# Mutating a nanobody against a halobacterial putative gamma-glutamylcyclotransferase

The target, a putative gamma-glutamylcyclotransferase from Halobacteria (possibly one domain of it): MDVFVYGTLTDPERVASVVSAYEFLAEATLHGLHRVDGRYPTLAPGGTVSGRVLRTQEVEALDAYEGVETGLYVRVSVPRDTPESDAAVAVYVGDPNSLGADAEWPGRGSFPERVRRFVRENEVVVRTRE

The starting nanobody (VHH): QVQLVESGGGLVQPGGSLRLSCAASGFTLSNDIMSWVRQAPGEGFEWVSSILLNGRVVDGDSAKGRFTTSRDDAKNTLYLQMSNLQPEDTGVYYCATGILGHFDDPDVSWGQGTQVTVSS

A model of the two together, with the target as the first chain:
């Protein structure tokens, strides 16, 4: 799985504490979302954020680290715009109310439903630098 | 000068109950994410539960249906009500700032722990 990371998982020492095997593939920019800070970093609609693309097979370890089962973060698929691949990239988005972050997601329904709808209906894309 | 002090541990028979307390000083509990974490003898740390900044309680697998996390803002104290305790629940119970997977974060504060022993 390829993941766009923009917070604590941009640090190689932190990634090594979470997964046993990984590779940083590229520096990248996520378009259509920007970073906001709560107790931990998350994203909000609009703008851009710089980060890195991380590759690992240990999806369950990353989900546990981000608290996906408890709804602290949601993992969503975002298209990538790169000549080498059109495969999707995962992005973790934290619940602003749970994290105390100043972010509002448009629409109705649960936080995961709002995030997935926004990503699907807007041009949210990861672009890598060569 | 942040301090977290756990209490309420002890020896209990299988099926018994205990209420743990975590008294906080130097900060207001409701301004941070707070967690209960435990460590069995010879094991790593296991997340038990957290209370998030919106007040929502999220439980780990070991806590679901048996343990209840709450806080009393007037006393600046976090609680863990444990019921139907079993021998595998034996360990030292800690309160900490933050959530599972972030406990090696330098911004995490830990208490000294309180021992829970479940024995027939």
């Amino acid at each position: 799985m390829d993941v766009f990371v923009y917070g604590t998982l941009t640090d190689p020492e932190r990634v090594a504490s979470v997964v046993s095997a990984y590779e940083f593939l590229a520096e990248a920019t996520l378009h259509g979302l920007h970073r906001v800070d709560g107790r931990y970093p998350t994203l909000a609609p609009g703008g851009t954020v710089s980060g890195r693309v991380l590759r690992t097979q240990e999806v369950e370890a990353l989900d546990a680290y981000e608290g996906v089962e408890t709804g602290l973060y949601v993992r969503v698929s975002v298209p990538r715009d790169t000549p080498e691949s059109d495969a999707a990239v995962a992005v973790y988005v934290g619940d602003p109310n749970s994290l105390g972050a100043d972010a509002e997601w448009p629409g109705r329904g649960s936080f995961p439903e709002r995030v997935r709808r926004f990503v699907r209906e807007n041009e949210v894309v990861v672009r890598t630098r060569e | 000068q942040v301090q977290l002090v756990e209490s309420g541990g002890g020896l209990v028979q299988p099926g018994g109950s205990l209420r743990l307390s975590c008294a906080a000083s130097g900060f207001t509990l409701s301004n941070d994410i707070m967690s209960w974490v435990r460590q069995a003898p010879g094991e790593g740390f296991e997340w038990v539960s957290s209370i998030l900044l919106n007040g929502r309680v999220v439980d780990g697998d070991s806590a679901k249906g048996r343990f209840t996390t709450s806080r009393d803002d007037a006393k600046n104290t976090l609680y863990l009500q444990m019921s139907n305790l079993q021998p595998e629940d034996t360990g030292v119970y800690y309160c900490a700032t933050g959530i599972l997977g972030h406990f090696d974060d330098p911004d995490v504060s830990w208490g000294q722990g309180t021992q829970v022993t479940v024995s027939s």

The site on the target included loop residues R39, Y40 and L72 and helical residues R14, Y65, E66, T70 and N97 to L99. The nanobody initially met R39 with CDR1, T70, L72 and N97 to G100 with CDR2, and R14, Y40, Y65 and L72 with CDR3. Numbering is sequential along each chain and follows no antibody scheme.

All structures and binding effects here were predicted by computer, and none was measured in a laboratory. Each step mutated the baseline, meaning the best design up to that point, and was compared with it.

Step 1. L52F and N54D changed the binder's CDR2. L52 had packed on target L72 and S98, while N54 had rested on target N97 and shared a backbone hydrogen bond with it. The predicted effect was positive, and the pair entered the baseline. F52 kept both contacts, D54 stayed on N97 without the hydrogen bond, and binder I33 gained a contact with target L72. The larger ring may have filled the space beside L72 better, though neither mutation was tested alone.

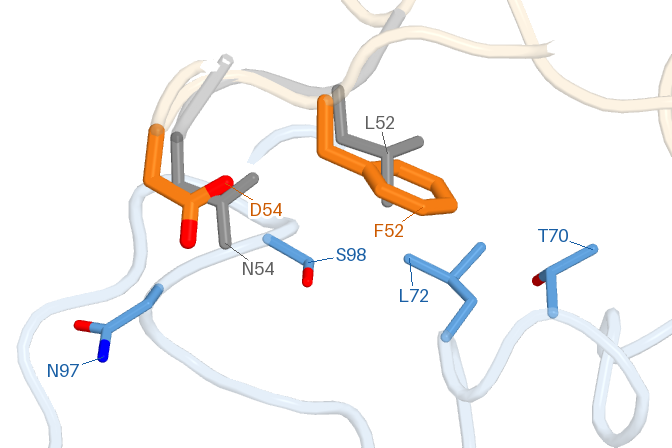
L52F and N54D near target T70, L72, N97 and S98, with old side chains in gray, new ones in orange and target residues in blue. These views use one predicted model apiece and draw its polar contacts as dashes; the text goes by what most predictions agree on, which may be fewer bonds.

Step 2. D32E lengthened a CDR1 acid that packed on target R39 and formed a salt bridge with it, and D105A removed a CDR3 acid that only grazed target R14 and Y40. The predicted effect was neutral, so the baseline stood. E32 preserved the bridge, and A105 lay at the fringe of R14. Binder L53 gained packing on R39 while binder D104 lost its bridge to R14, changes that may have been minor or have offset each other.

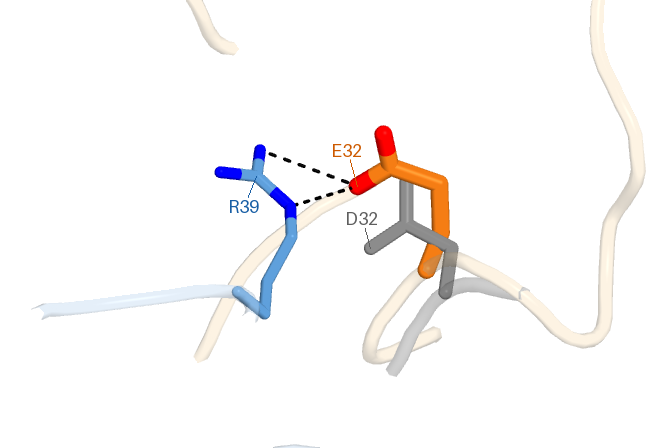
D32E beside target R39.

Step 3. F52H and L53T put polar side chains in CDR2. F52 had lain against target L72 and S98, and L53 had packed on target L99 and G100, with a backbone hydrogen bond to S98. The pair had a strongly negative predicted effect and was dropped. The variant could not be placed reliably on the target. Giving up two neighboring hydrophobic side chains plausibly weakened the packing against the target's leucines.

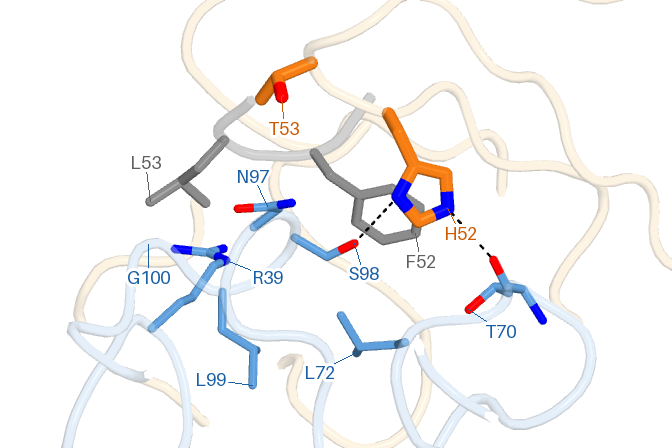
F52H and L53T with target R39, T70, L72 and N97 to G100.

Step 4. D32E was tried alone, again replacing the aspartate paired with target R39. Predicted binding was essentially unchanged, and D32 stayed. The glutamate made the same packing contact and salt bridge, and binder D105 picked up a bridge to target R14. The long, flexible arginine at target position 39 could apparently accommodate either acid.

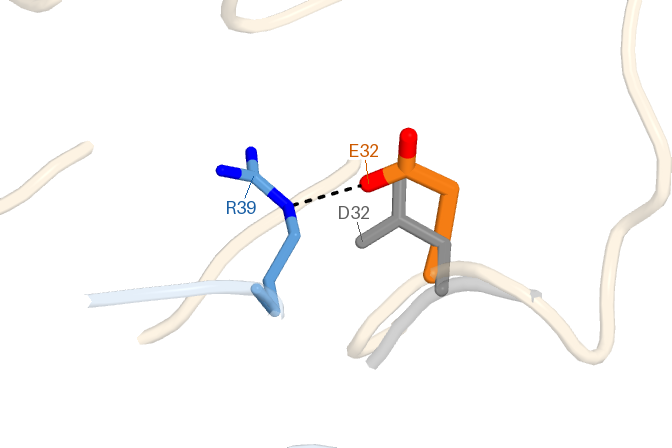
D32E and target R39.

Step 5. V58Y and T97Y introduced two tyrosines. Binder V58 had packed on target T70, and binder T97 had only brushed target R39. The predicted effect was strongly negative, and both were discarded. With no dependable pose, there were no new contacts to examine. Either ring may have been too bulky for a place held by a small, branched side chain.

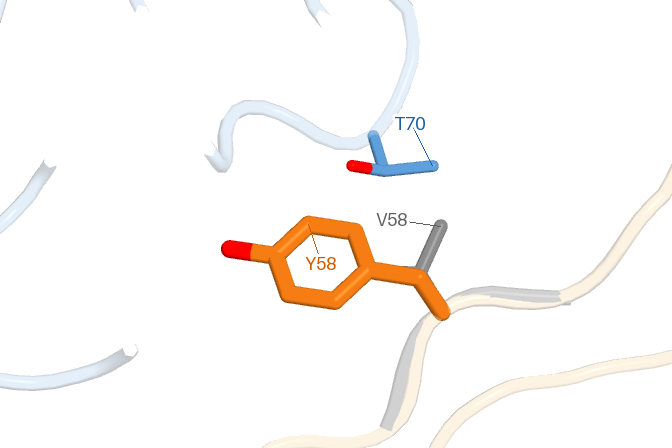
V58Y overlaid on the baseline pose, beside target T70.

Step 6. F52W and H102W enlarged two of the binder's rings. F52 had contacted target L72 and S98, while H102 had packed on target Y40 and Y65 and hydrogen-bonded to the Y65 backbone. Together they were strongly negative in predicted effect, leaving the baseline as it was. The binder's position on the target became uncertain. Tryptophan may have overfilled one or both spaces.

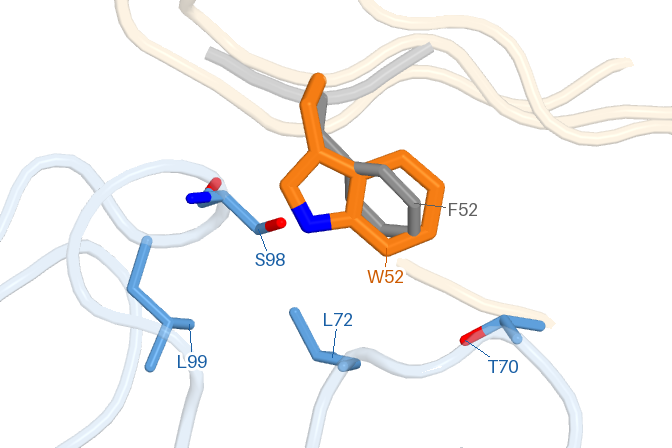
F52W overlaid on the baseline pose, with target T70, L72, S98 and L99.

Step 7. I99M replaced a CDR3 isoleucine that, in this baseline, packed only on target L72. Its predicted effect was positive, and M99 was carried forward. The methionine reached target Y40 and T70 as well as L72, and its backbone hydrogen-bonded to Y40. Binder D105 and D107 also formed salt bridges with target R14 and R39, respectively. An unbranched hydrophobic side chain probably let the loop settle more closely against Y40 and L72.

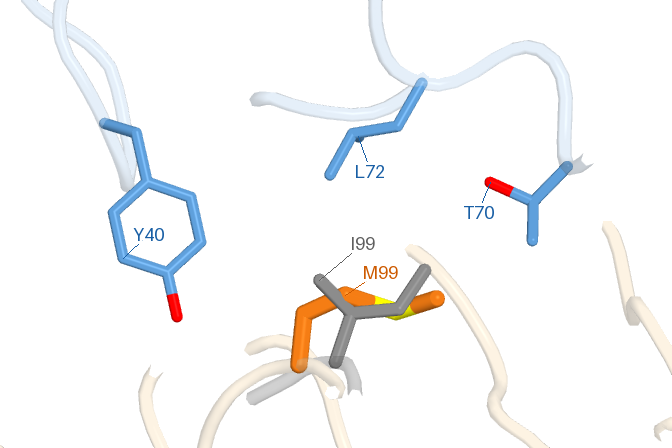
I99M among target Y40, T70 and L72.

Step 8. I33L altered a CDR1 residue that packed on target R39, Y40 and L72, and D107S removed a CDR3 acid bridged to R39. The predicted effect came out negative, so neither was kept. L33 retained only L72, and S107 hardly reached R39. Both mutations loosened the hold on that arginine, and either could have caused the decline.

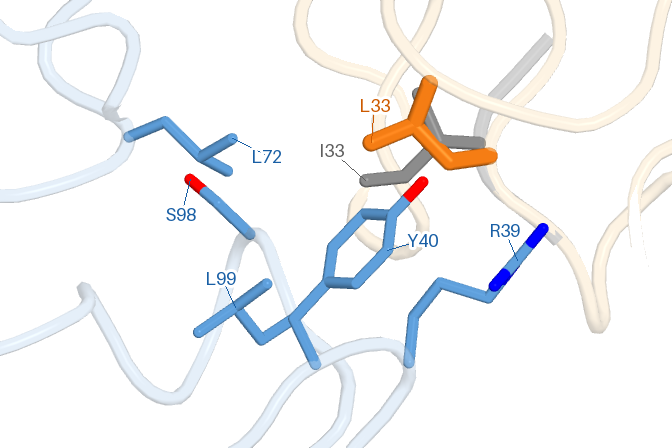
I33L with target R39, Y40, L72, S98 and L99.

Step 9. M99P and H102R both changed CDR3. M99 had packed on target Y40, T70 and L72, with a backbone hydrogen bond to Y40, and H102 had packed on target Y40 and Y65. The pair had a positive predicted effect and joined the baseline. P99 kept the packing on Y40 and L72 but lost the hydrogen bond, and binder L100 took over the contact with T70. R102 stayed against both tyrosines, hydrogen-bonded to the Y65 backbone and formed a salt bridge with target E66, although binder D104 lost its bridge to target R14. Arginine likely suited this spot because its long stem can lie along aromatic rings while its charged tip reaches an acid. Proline may also have stiffened the loop, but the step did not separate the two contributions.

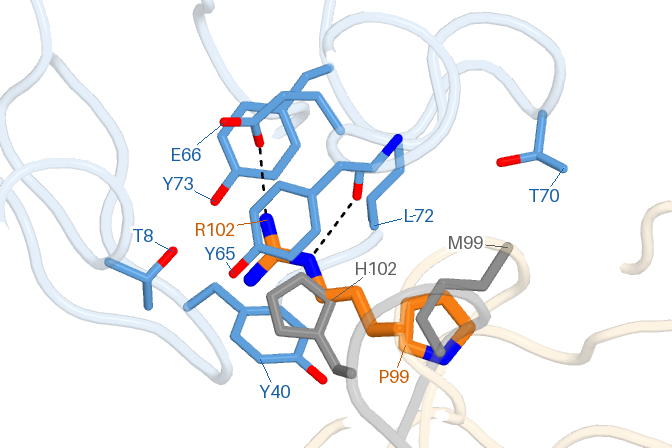
H102R and M99P with target T8, Y40, Y65, E66, T70, L72 and Y73.

Step 10. N31S and G101K changed two peripheral binder residues: N31 had skimmed target R39, and G101 had skimmed target A64 and Y65. The result was a large negative predicted effect, and the baseline was retained. Neither new side chain made much contact. Binder L100 came off target T70, and binder R102 lost target Y40 and traded its hydrogen bond to the Y65 backbone for one to the backbone of target S17. These shifts suggest that replacing the glycine reshaped CDR3, though N31S could have contributed.

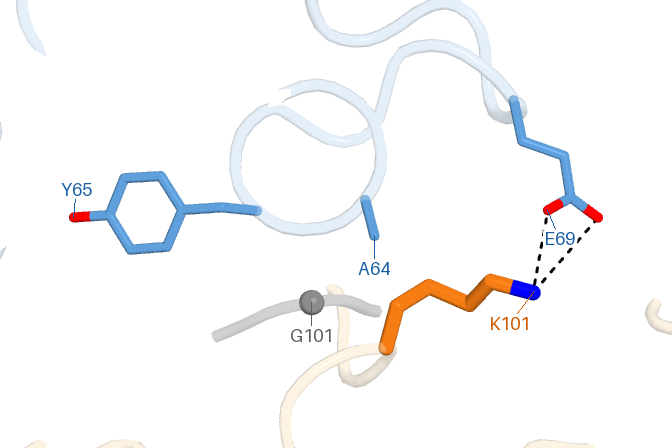
G101K near target A64, Y65 and E69.

Step 11. D54N restored the original asparagine at a binder position that packed on target N97, and V58L enlarged the valine resting on target T70. The predicted effect was strongly negative, so D54 and V58 remained. Both new residues packed on the same partners as before, and the contacts did not explain the loss.

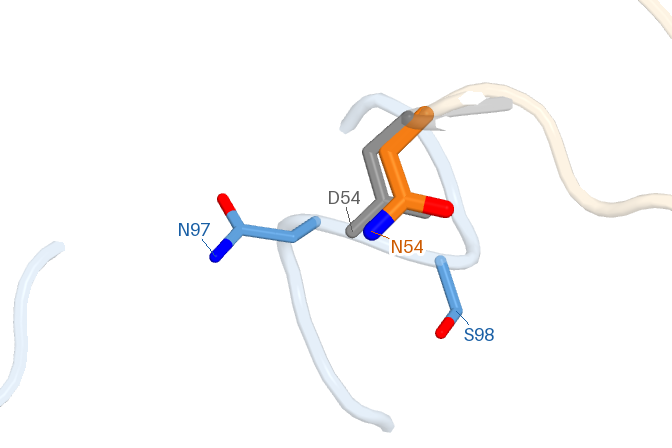
D54N beside target N97 and S98.

Step 12. I33L returned, this time with V58P. Binder I33 had touched target R39, Y40 and L72, and binder V58 had touched target T70. This combination was strongly negative in its predicted effect and was set aside. L33 again kept only L72, while P58 still packed on T70. Binder R56 gained a salt bridge with target D95, but binder L100 left T70 and binder D105 lost its bridge to target R14. Isoleucine's branching seemed to fit the R39 and Y40 surface better than leucine's, and proline may additionally have distorted the backbone after CDR2.

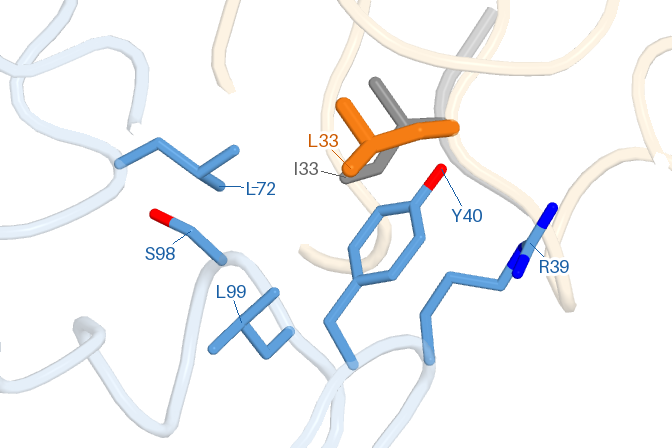
I33L with target R39, Y40, L72, S98 and L99.

Step 13. F52V shrank the binder ring that packed on target L72 and S98, and G101S added a side chain where the binder had grazed target A64 and Y65. A strongly negative predicted effect kept both out of the baseline. V52 no longer reached L72. S101 packed on Y65 and hydrogen-bonded to its backbone, while binder R102 lost its own bond there. Binder W47 and L100 both came off target T70, though binder D104 regained its bridge to target R14. The new contacts apparently could not make up for the disturbance around T70, L72 and Y65.

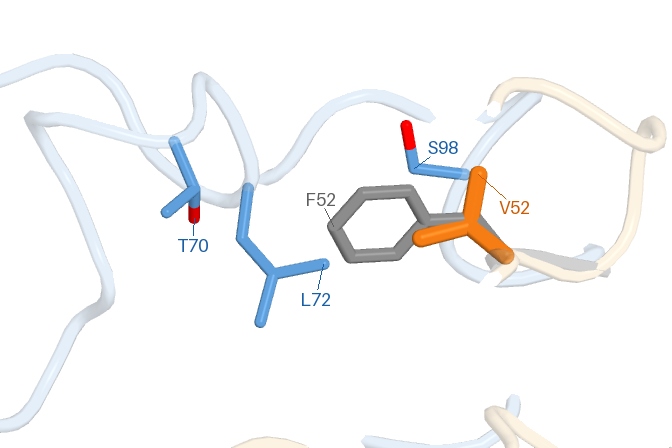
F52V with target T70, L72 and S98.

Step 14. N31Y placed an aromatic ring at a CDR1 position that had only brushed target R39. The predicted effect was negligible, and N31 was retained. Y31 made equally little contact, and the one addition was binder F52 packing on target T70. Position 31 probably lay too far out for its side chain to matter much.

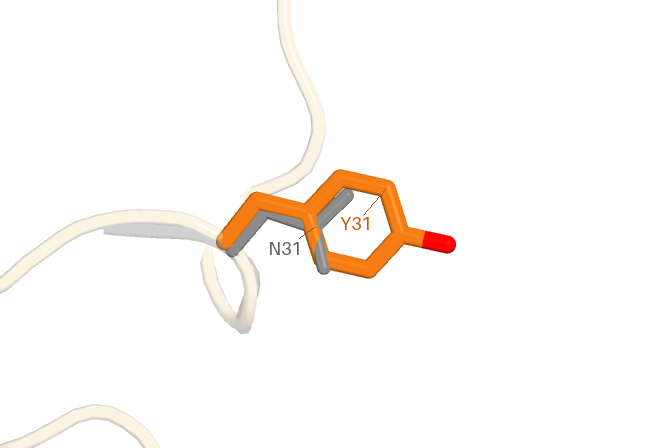
A close-up of N31Y, with no target residue near enough to be drawn.

Step 15. R102M replaced the binder arginine that packed on target Y40 and Y65, hydrogen-bonded to the Y65 backbone and paired with target E66. On its own, it had a strongly negative predicted effect and was not adopted. M102 still packed on both tyrosines but made neither polar interaction, and binder L100 lost target T70. Because methionine mimics arginine's stem without its charged tip, this was good evidence that the tip mattered.

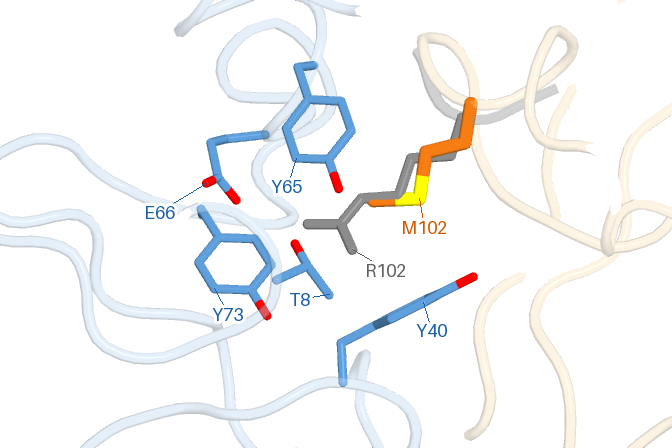
R102M with target T8, Y40, Y65, E66 and Y73.

Step 16. D32N neutralized the binder acid bridged to target R39, and P99L replaced the proline packed on target Y40 and L72. The predicted effect of the two was strongly negative, and the baseline held. N32 made a hydrogen bond to R39 in place of the salt bridge, and L99 of the binder kept only L72. Binder F52 gained target T70 as binder L100 lost it. Either the missing charge or the missing Y40 contact could have been responsible. Like isoleucine in step 7, leucine fell short of Y40, which methionine and proline had both reached.

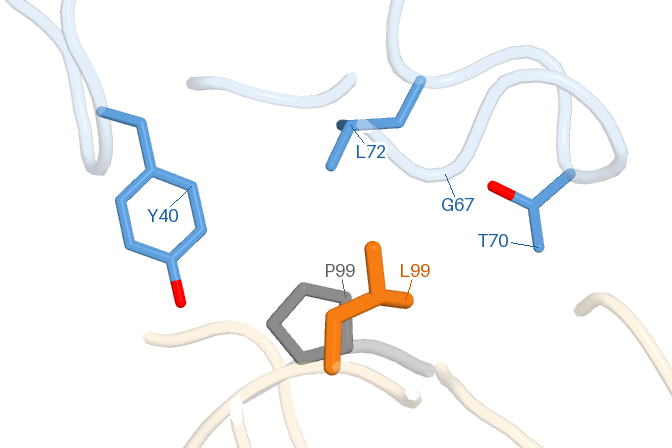
P99L with target Y40, G67, T70 and L72.

Step 17. G98F and D105W added large aromatic groups to CDR3. Binder G98 had lightly touched target Y40, and binder D105 had formed a salt bridge with target R14. The predicted effect was large and negative, so both were left out. F98 found no stable contact with the target. W105 packed on target R14, S17, V18 and Y65, but binder R102 lost both its packing on Y40 and its bridge to target E66. The added bulk probably displaced that arginine, at a cost the new packing did not repay.

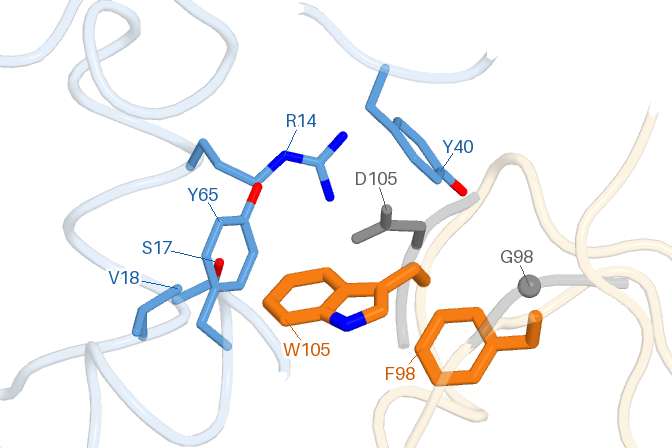
D105W and G98F with target R14, S17, V18, Y40 and Y65.

The best design overall was the one from step 9, which differed from the start by L52F, N54D, I99P and H102R. Its predicted binding was far better than that of the starting nanobody, and its interface was modelled with confidence.

The final sequence: QVQLVESGGGLVQPGGSLRLSCAASGFTLSNDIMSWVRQAPGEGFEWVSSIFLDGRVVDGDSAKGRFTTSRDDAKNTLYLQMSNLQPEDTGVYYCATGPLGRFDDPDVSWGQGTQVTVSS

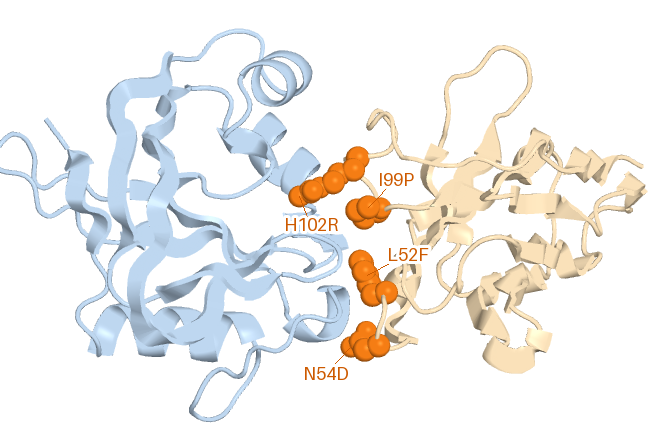
The whole final complex, with the target in pale blue, the binder in pale orange and the side chains that differ from the start as orange spheres.

Against this target, the predictions favored well-fitted hydrophobic packing around target Y40, T70 and L72. On the binder, that meant isoleucine at 33, phenylalanine at 52, valine at 58, and proline or methionine at 99, supported by W47 and L100 on T70. Binder L53 and D54 covered the target's N97 to G100 stretch. Much of this evidence came from paired mutations, so individual preferences remained tentative.

The predictions also favored complementary charges around that patch. The clearest case was arginine at binder position 102, lying on target Y40 and Y65 and reaching target E66. Target R39 was best served by binder D107 and an acid of either length at 32. Salt bridges to target R14 came and went without tracking the outcome, and binder position 31 tolerated a much larger side chain.

The predictions argued against removing the charge at binder position 102. They also disfavored combinations that replaced the glycines at 98 or 101, put leucine at 33 or 99, changed V58, or made position 52 polar, very small or as large as tryptophan. New contacts did not rescue variants that loosened the binder's hold on the target's Y40, Y65, E66 and L72.